# Antibody edits against a YlxR domain-containing protein

Target, a YlxR domain-containing protein from Actinomycetes: MRTCVGCRQCRPAAELVRLVADTGVNPPVVVIDHRKTMSGRGAWLHPDPECLGLAVQRKAFVRAFRIGGLTVDSDLLMREIESVATQRGRHKPATEEQVAEDMSTP

Starting antibody Fv: VH: QVQLVQSGAEVKKPGSSVKVSCKASGGSDNINYMSWVRQAPGQGLEYLGWILPLLDYAKYNEKFKGRVTITADKSTSTAYMELSSLRSEDTAVYYCARLASPRSDDGAFDYWGQGTMVTVSS VL: DVVMTQSPLSLPVTLGQPASISCRSSQSLVYDGINTTLYWFQQRPGQSPRRLIYKASNRDSGVPDRFSGSGSGTDFTLKISRVEAEDVGVYYCMQWNFFSLTFGQGTKLEIK

Computed backbone of the complex, before any changes:
């Protein structure tokens, strides 16, 4: 269970994306941690325009990461959350259904 | 109770532009999407694009990208759709519609404007 | 892009009889693996469209219980258990996944 920094609802992590500050660039930038492997503080967000908008409006990333000079590129993040959401919708292709339909496999 | 009131009918010449307004009155402070849909005479509904006023972010149907611009003025609760390089095929009723978030678990209402007839003729 | 295909496109029905309208999407409408982003609209002659069903199976407030929506994934159905005269109009399915909207072609329901 994780709290979405946009709508502030507590939801299963599978419904959310993890964002982190990438301090490997200057200035630091908010990025999506697609594999959930990046170190540092994470913020969690519903992959939709509404929650991204709320998070940006409330300066939730600056507050969550507490990193000076943090850059939030909302246009880039919007495109990236669209990609994540679309992939989740499309990620039930025939191969995914074939794996699920082969549930007799131990 | 939300009402969406659109600007009046327009007659335009080919090659010109039209800008239709949609003013929201009543309702809540909730974040909402404002979308634009058109319907040519005797035809089905065709999506043009939407705007999320909170981010001032618009996304368009690729068929119309380059010709359509959707904007919003939060201070007047008004959204706008501008279609440029008009052709006779653009003759249609243009609707604005406020759509609820797909993530919403309740029966949030969608609201449609009354429609704006745009006629493109010589 | 998601393509929405309705059938039939024309549906003459006798008063009091059931009606069924099919909508098929080119890809799954299970947004984020959880939400089904399929909606049904009714447009009576000379009127703006009105939403009937949201998220495949939930009726909007004020929609008679003779309307029901069902389906999942890519195949969806709108049913009217007993058609009434006021049900004449065009019915559209629509997908809305936060990012794009696509309407089906519409099904014209008429009383024969």
């Amino acid at each position: 269970m994780r709290t979405c920094v946009g709508c502030r609802q507590c939801r299963p992590a599978a419904e959310l994306v993890r964002l982190v500050a990438d301090t490997g660039v200057n200035p630091p930038v908010v990025v999506i941690d697609h594999r959930k492997t990046m170190s540092g503080r994470g913020a969690w967000l519903h992959p939709d325009p509404e929650c991204l908008g709320l998070a940006v409006q409330r300066k939730a990333f600056v507050r969550a990461f507490r990193i000076g000079g943090l850059t939030v590129d909302s246009d880039l993040l919007m495109r990236e959350i669209e990609s994540v959401a679309t992939q989740r919708g499309r990620h039930k292709p025939a191969t995914e259904e074939q794996v699920a339909e082969d549930m007799s496999t131990p | 109770q939300v009402q969406l009131v659109q600007s009046g009918a327009e007659v335009k010449k080919p090659g010109s532009s039209v800008k239709v307004s949609c003013k929201a009155s009543g309702g809540s402070d909730n974040i909402n999407y404002m979308s634009w849909v058109r319907q040519a005479p005797g035809q089905g509904l065709e999506y043009l694009g939407w705007i999320l006023p909170l981010l001032d972010y618009a996304k368009y149907n690729e068929k119309f990208k380059g010709r359509v611009t959707i904007t919003a003025d939060k201070s007047t609760s008004t959204a706008y759709m501008e279609l440029s390089s008009l052709r006779s095929e653009d003759t249609a009723v243009y609707y604005c519609a406020r759509l609820a978030s797909p993530r919403s678990d309740d029966g949030a209402f969608d609201y449609w404007g009354q429609g704006t007839m745009v006629t493109v003729s010589s | 892009d998601v393509v929405m295909t309705q059938s039939p496109l024309s549906l003459p029905v006798t008063l009091g009889q059931p009606a069924s309208i099919s909508c098929r999407s080119s890809q799954s409408l299970v947004y984020d693996g959880i939400n089904t982003t399929l909606y049904w609209f009714q447009q009576r002659p000379g009127q703006s469209p009105r939403r009937l069903i949201y998220k495949a199976s939930n009726r909007d407030s004020g929609v008679p219980d003779r309307f029901s929506g069902s389906g999942s994934g890519t195949d969806f159905t709108l049913k009217i258990s007993r058609v009434e005269a006021e049900d004449v109009g065009v019915y559209y399915c629509m997908q809305w996944n936060f990012f794009s909207l696509t309407f089906g072609q519409g099904t014209k329901l008429e009383i024969k």

The site centres on the target's loop from His46 to Asp48 and its helical stretches from Pro49 to Gln57 and Ser74 to Ala85. Every structure and binding effect here comes from computation rather than measurement.

Binder residues carry H: (heavy chain) or L: (light chain), and target residues have no prefix. Numbering is sequential along each chain. Each trial starts from the template, the best design so far.

## Contacts along the helices

Problem: H:I31K replaces an isoleucine touching Glu50 and Leu54, and L:F99H replaces a ring lying against Pro49, Ile81, Glu82 and Ala85. Will they let the binder engage the target more strongly?

Solution: No, less strongly, by prediction. H:Lys31 finds no stable partner, and L:His99 trades the ring's packing for a hydrogen bond to Thr86. Lost nonpolar contact at either position may be responsible.

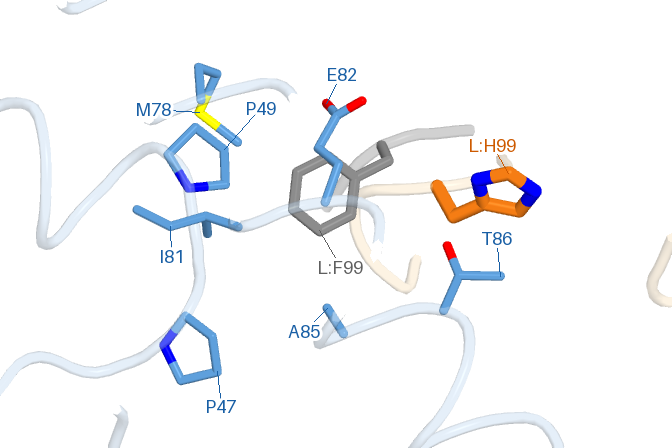
L:F99H near Pro49, Ile81 and Thr86, with the old side chain gray, the new one orange and target residues blue. Here and below, any dashes link polar atoms that lie close in one sampled model; the text follows the consensus of the predictions, so the two can differ.

Problem: H:I31V shortens the side chain on Glu50 and Leu54, and H:L54V the one on Gly53, Leu54 and Gln57. Is predicted binding worse or better?

Solution: Neither, so the template stays. H:Val31 keeps Leu54, while H:Val54 keeps Gly53 and Gln57. The valines apparently preserve enough packing.

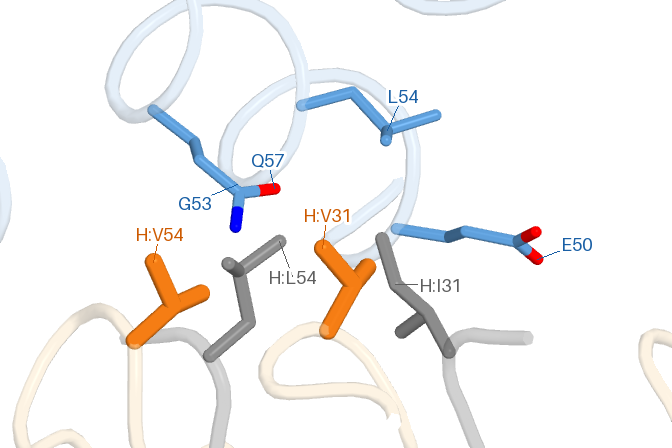
H:I31V and H:L54V beside Glu50, Gly53, Leu54 and Gln57.

Problem: L:S28N changes a serine that only grazes Gly89. Is this variant predicted to improve on the template?

Solution: No, it is roughly equal. The pose moves, and L:Asn28 merely brushes Pro93 and Ala94, probably too peripheral to matter.

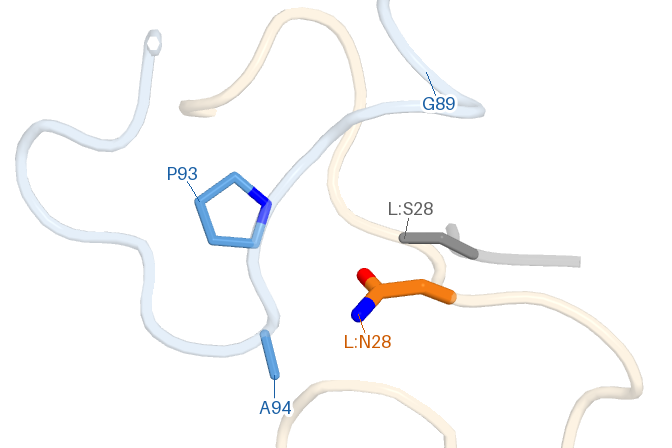
L:S28N with Gly89, Pro93 and Ala94.

Problem: H:L54V trims the leucine on Gly53, Leu54 and Gln57, while L:I34G removes a side chain resting on Glu15. What would you expect?

Solution: Expect stronger binding, probably; both edits enter the template. H:Val54 holds Gly53 and Gln57, L:Gly34 has no lasting contact, and the binder resettles with H:Leu55 against Val56. Removing a greasy group beside a charged one may help, but neither edit is tested alone.

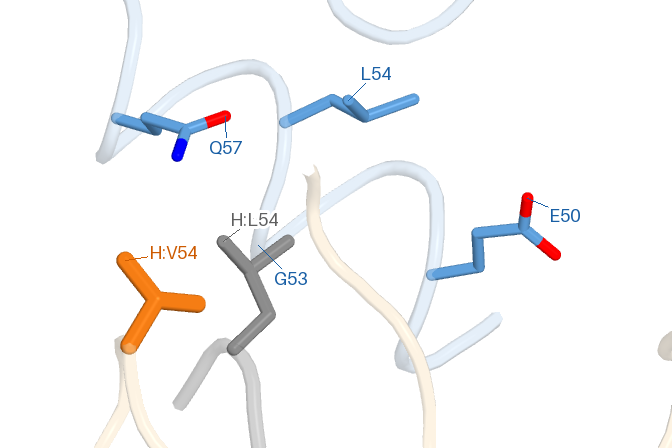
H:L54V beside Gly53, Leu54 and Gln57.

Problem: L:F99Y adds a hydroxyl to the ring touching Pro49, Met78, Ile81, Glu82 and Ala85. Will the binder engage more strongly?

Solution: No, about as strongly in the model. L:Tyr99 hydrogen-bonds to the Pro47 backbone and meets Pro49, Glu82, Ala85 and His91. Losing Met78 and Ile81 may cancel the gains.

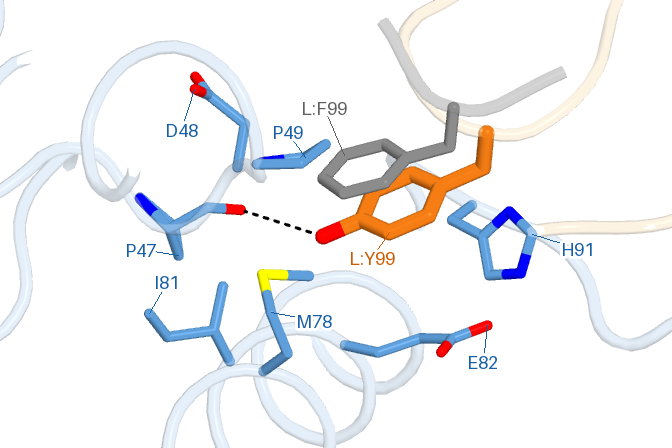
L:F99Y, superimposed in the new pose, among Pro47, Pro49, Glu82 and His91.

## The rim and the first CDR loops

Problem: H:L52I reshapes a leucine on Pro49, and L:D32Y replaces an aspartate skimming Arg88 and Lys92. Is binding worse or better?

Solution: Neither; predicted binding is essentially unchanged. H:Ile52 adds Met78 and L:Tyr32 reaches Ala85, but H:Ile31 leaves Leu54 and H:Tyr33 leaves Pro49, plausibly an even trade.

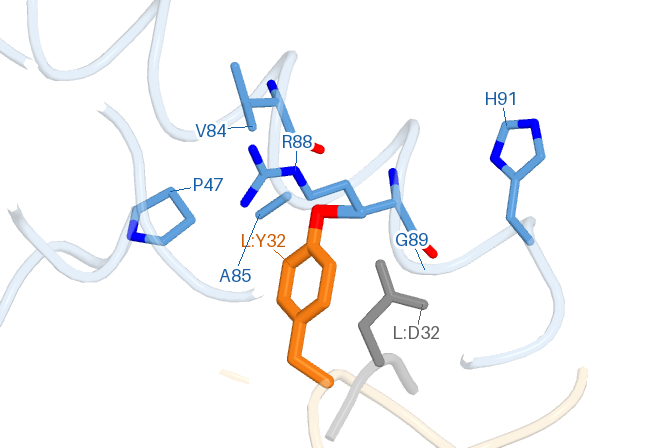
L:D32Y with Pro47, Ala85 and Arg88.

Problem: H:D29Y replaces an aspartate just reaching Gln57, and L:D32F the one near Arg88 and Lys92. Is an improvement on the template predicted?

Solution: No, the two are roughly equal. H:Tyr29 has no settled partner, while L:Phe32 lies against Pro47, Asp48 and Ala85. Extra contact need not bring a gain.

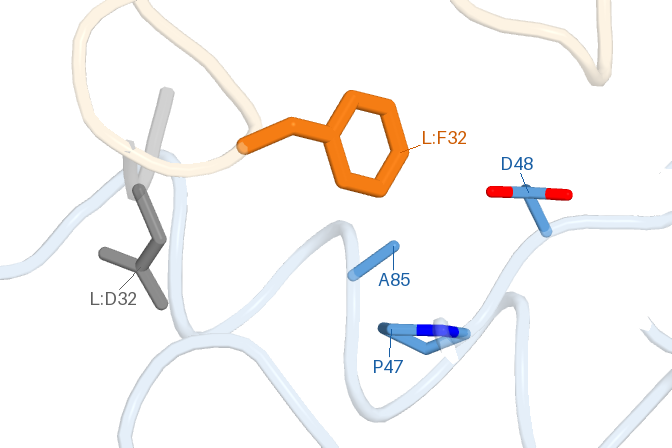
L:D32F, superimposed in the new pose, beside Pro47, Asp48 and Ala85.

## The surface around Pro49 and Met78

Problem: H:Y57I removes a ring resting on Asp75 and Met78. What would you expect against the target?

Solution: Expect weaker binding, likely. H:Ile57 retains Met78 but not Asp75, suggesting that the broad ring covers this helix better than a short, branched side chain.

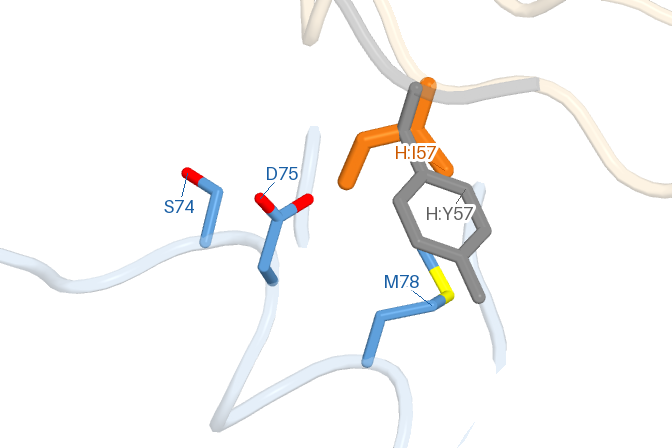
H:Y57I beside Ser74, Asp75 and Met78.

Problem: H:Y33F takes the hydroxyl off a ring on Pro49, and L:F99W enlarges the ring on Pro49, Met78, Ile81, Glu82 and Ala85. Will the binder engage more strongly?

Solution: Yes, more strongly by prediction, and both edits are carried forward. Each ring keeps its partners, with H:Phe33 adding packing against Glu50 and L:Trp99 against Asp48. Closer enclosure of Pro49 may explain the gain, though the credit cannot be divided.

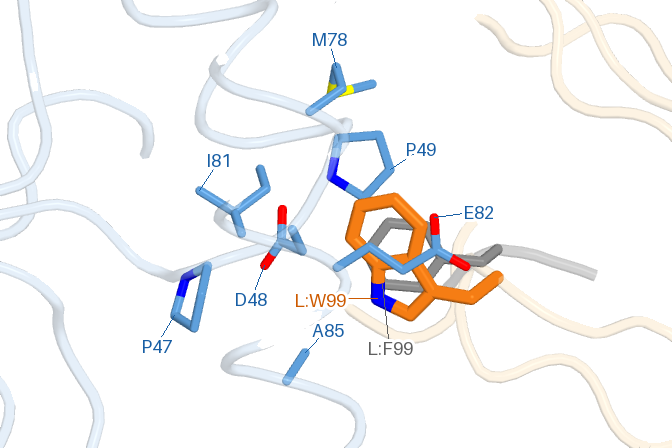
L:F99W among Asp48, Pro49, Met78, Ile81, Glu82 and Ala85.

Problem: H:F33S removes the ring on Pro49 and Glu50, and H:Y57R replaces the tyrosine on Met78. Is predicted binding worse or better?

Solution: Much worse. H:Ser33 loses its hold and the pose changes, although H:Arg57 keeps Met78 and forms a salt bridge with Asp75. That charge pair seemingly cannot replace the lost aromatic packing.

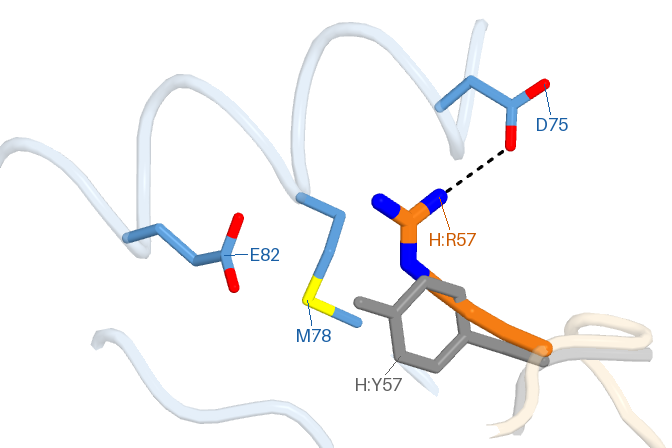
H:Y57R, superimposed in the new pose, with Asp75, Met78 and Glu82.

Problem: L:D32Q changes an aspartate grazing Glu15, Arg88 and Lys92. L:W99Y shrinks the ring on Asp48, Pro49, Met78, Ile81, Glu82 and Ala85. Is this variant predicted to be an improvement?

Solution: No, roughly equal. In a shifted pose, L:Tyr99 retains Pro49, Glu82 and Ala85, while L:Gln32 touches Glu15 and hydrogen-bonds to the Ala14 backbone. Tyrosine may suffice, or glutamine may compensate.

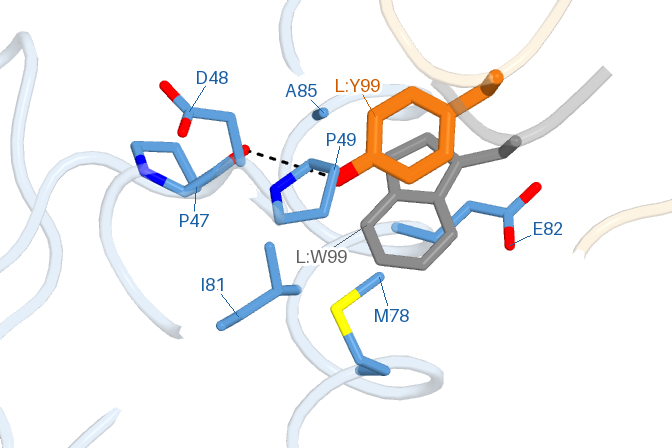
L:W99Y among Pro49, Met78, Glu82 and Ala85.

Problem: H:L52Y enlarges the leucine on Pro49. H:R103Q replaces an arginine that leans on His46 and forms a salt bridge with Asp48. What would you expect?

Solution: Expect far weaker binding, likely. H:Tyr52 meets Pro49, Glu50 and Gly53, but H:Gln103 hardly reaches the target, and H:Ile31 loses its helix packing as the binder moves. The missing salt bridge, the added bulk or both could be responsible.

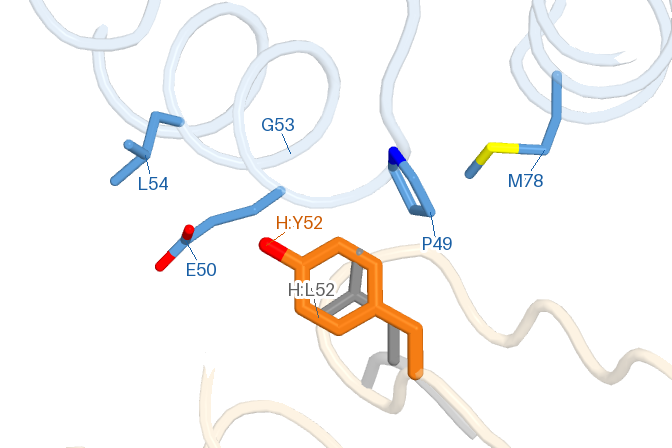
H:L52Y beside Pro49, Glu50 and Gly53.

Problem: H:F33N replaces the ring on Pro49 and Glu50, and H:L55Y the leucine on Leu52, Gly53 and Val56. Will the binder engage more strongly?

Solution: No, far less strongly in the model. H:Asn33 only brushes Glu50, and the pose shifts. H:Tyr55 touches Gly53 and Met78 and hydrogen-bonds to the Pro49 backbone. As with serine, a small polar residue at H:33 probably sacrifices packing, although neither case is isolated.

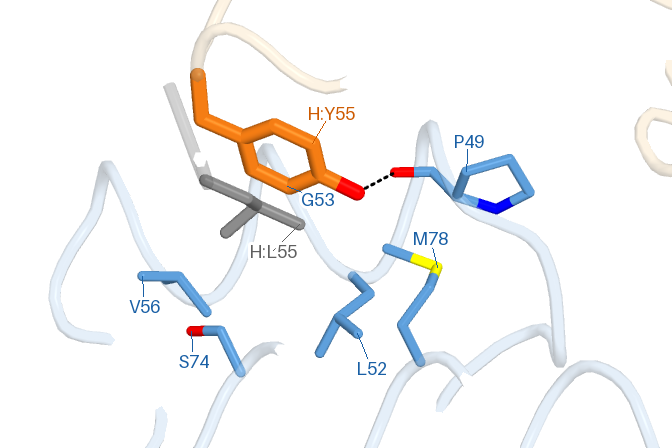
H:L55Y among Pro49, Gly53, Val56 and Met78.

## The edges near Arg11 and Gln57

Problem: L:G33K adds a positive side chain where glycine lightly touches Arg11 and Glu15. Is predicted binding worse or better?

Solution: Neither. L:Lys33 also just skims both, probably too loosely for its charge to count. New hydrogen bonds elsewhere bring no evident benefit.

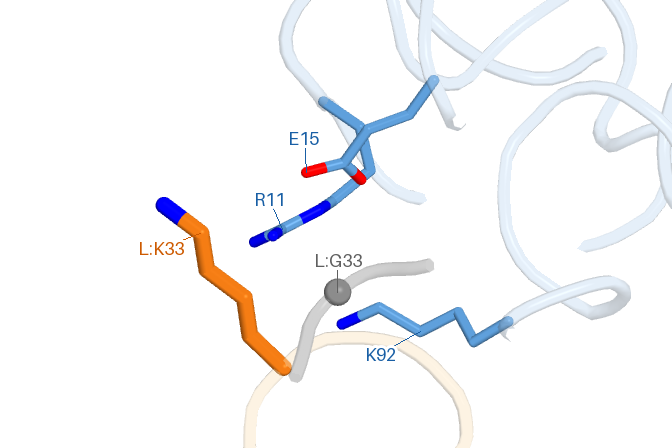
L:G33K with Arg11, Glu15 and Lys92.

Problem: L:G33R replaces the same glycine near Arg11 and Glu15. Is it predicted to improve on the template?

Solution: No, it is about level. L:Arg33 lies against Arg11, where repulsion between like charges may offset the packing.

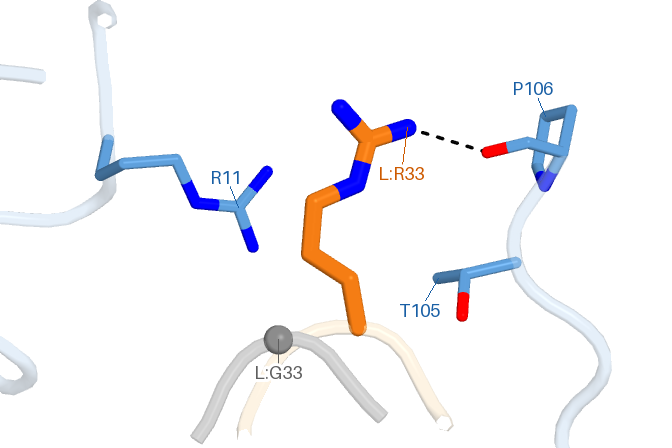
L:G33R, superimposed in the new pose, with Arg11, Thr105 and Pro106.

Problem: H:D29F puts a nonpolar ring in place of the aspartate grazing Gln57. What would you expect?

Solution: Expect stronger binding, probably, and the edit joins the template. H:Phe29 makes no persistent target contact. The pose adjusts, bringing H:Leu55 onto Ser74 while H:Ile31 and L:Trp99 shed some packing. The contacts do not explain the gain, or why tyrosine here, paired with L:D32F on an earlier template, gives none.

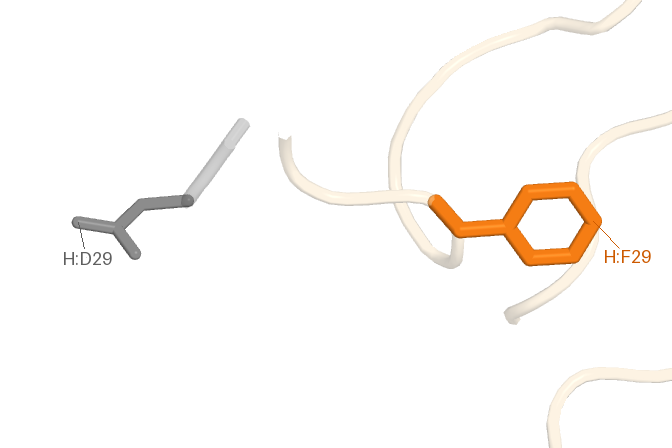
H:D29F, superimposed in the new pose, with no target residue near enough to draw.

## The whole interface

The best design carries H:D29F, H:Y33F, H:L54V, L:I34G and L:F99W. It is predicted to bind far better than the start, with a confidently modelled interface.

Its sequence: VH: QVQLVQSGAEVKKPGSSVKVSCKASGGSFNINFMSWVRQAPGQGLEYLGWILPVLDYAKYNEKFKGRVTITADKSTSTAYMELSSLRSEDTAVYYCARLASPRSDDGAFDYWGQGTMVTVSS VL: DVVMTQSPLSLPVTLGQPASISCRSSQSLVYDGGNTTLYWFQQRPGQSPRRLIYKASNRDSGVPDRFSGSGSGTDFTLKISRVEAEDVGVYYCMQWNFWSLTFGQGTKLEIK

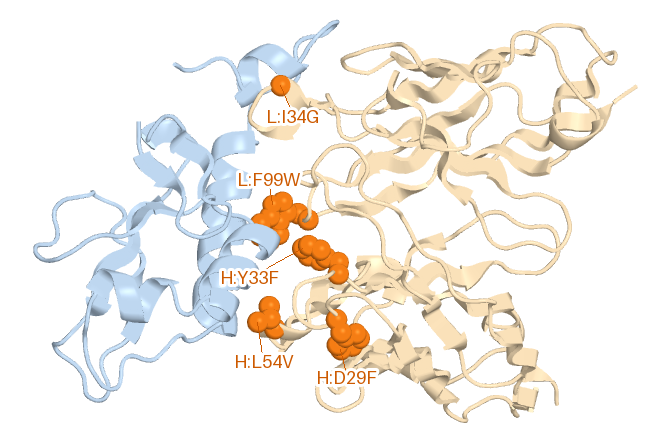
The final complex, with the target pale blue, the binder pale orange and side chains that differ from the start as orange spheres.

The predictions favor a nonpolar, largely aromatic enclosure for Pro49, built from H:Phe33, H:Trp50, H:Leu52, L:Phe98 and L:Trp99, with phenylalanine or tyrosine also workable at L:99. Aliphatic H:Ile31, H:Val54 and H:Leu55 cover the helix around Gly53 and Gln57, and the H:Tyr57 ring covers Met78. Polar partners meet the surrounding acids: H:Arg103 pairs with Asp48, H:Lys59 with Glu82 and H:Ser101 with Glu50.

At the rim, the predictions favor phenylalanine at H:29 and appear largely indifferent to the edits tried at L:28, L:32 and L:33. They disfavor isoleucine at H:57. On the less certain evidence of paired edits, they also argue against small polar residues at H:33, lysine at H:31, histidine at L:99, tyrosine at H:52 or H:55, and giving up the positive charge at H:103.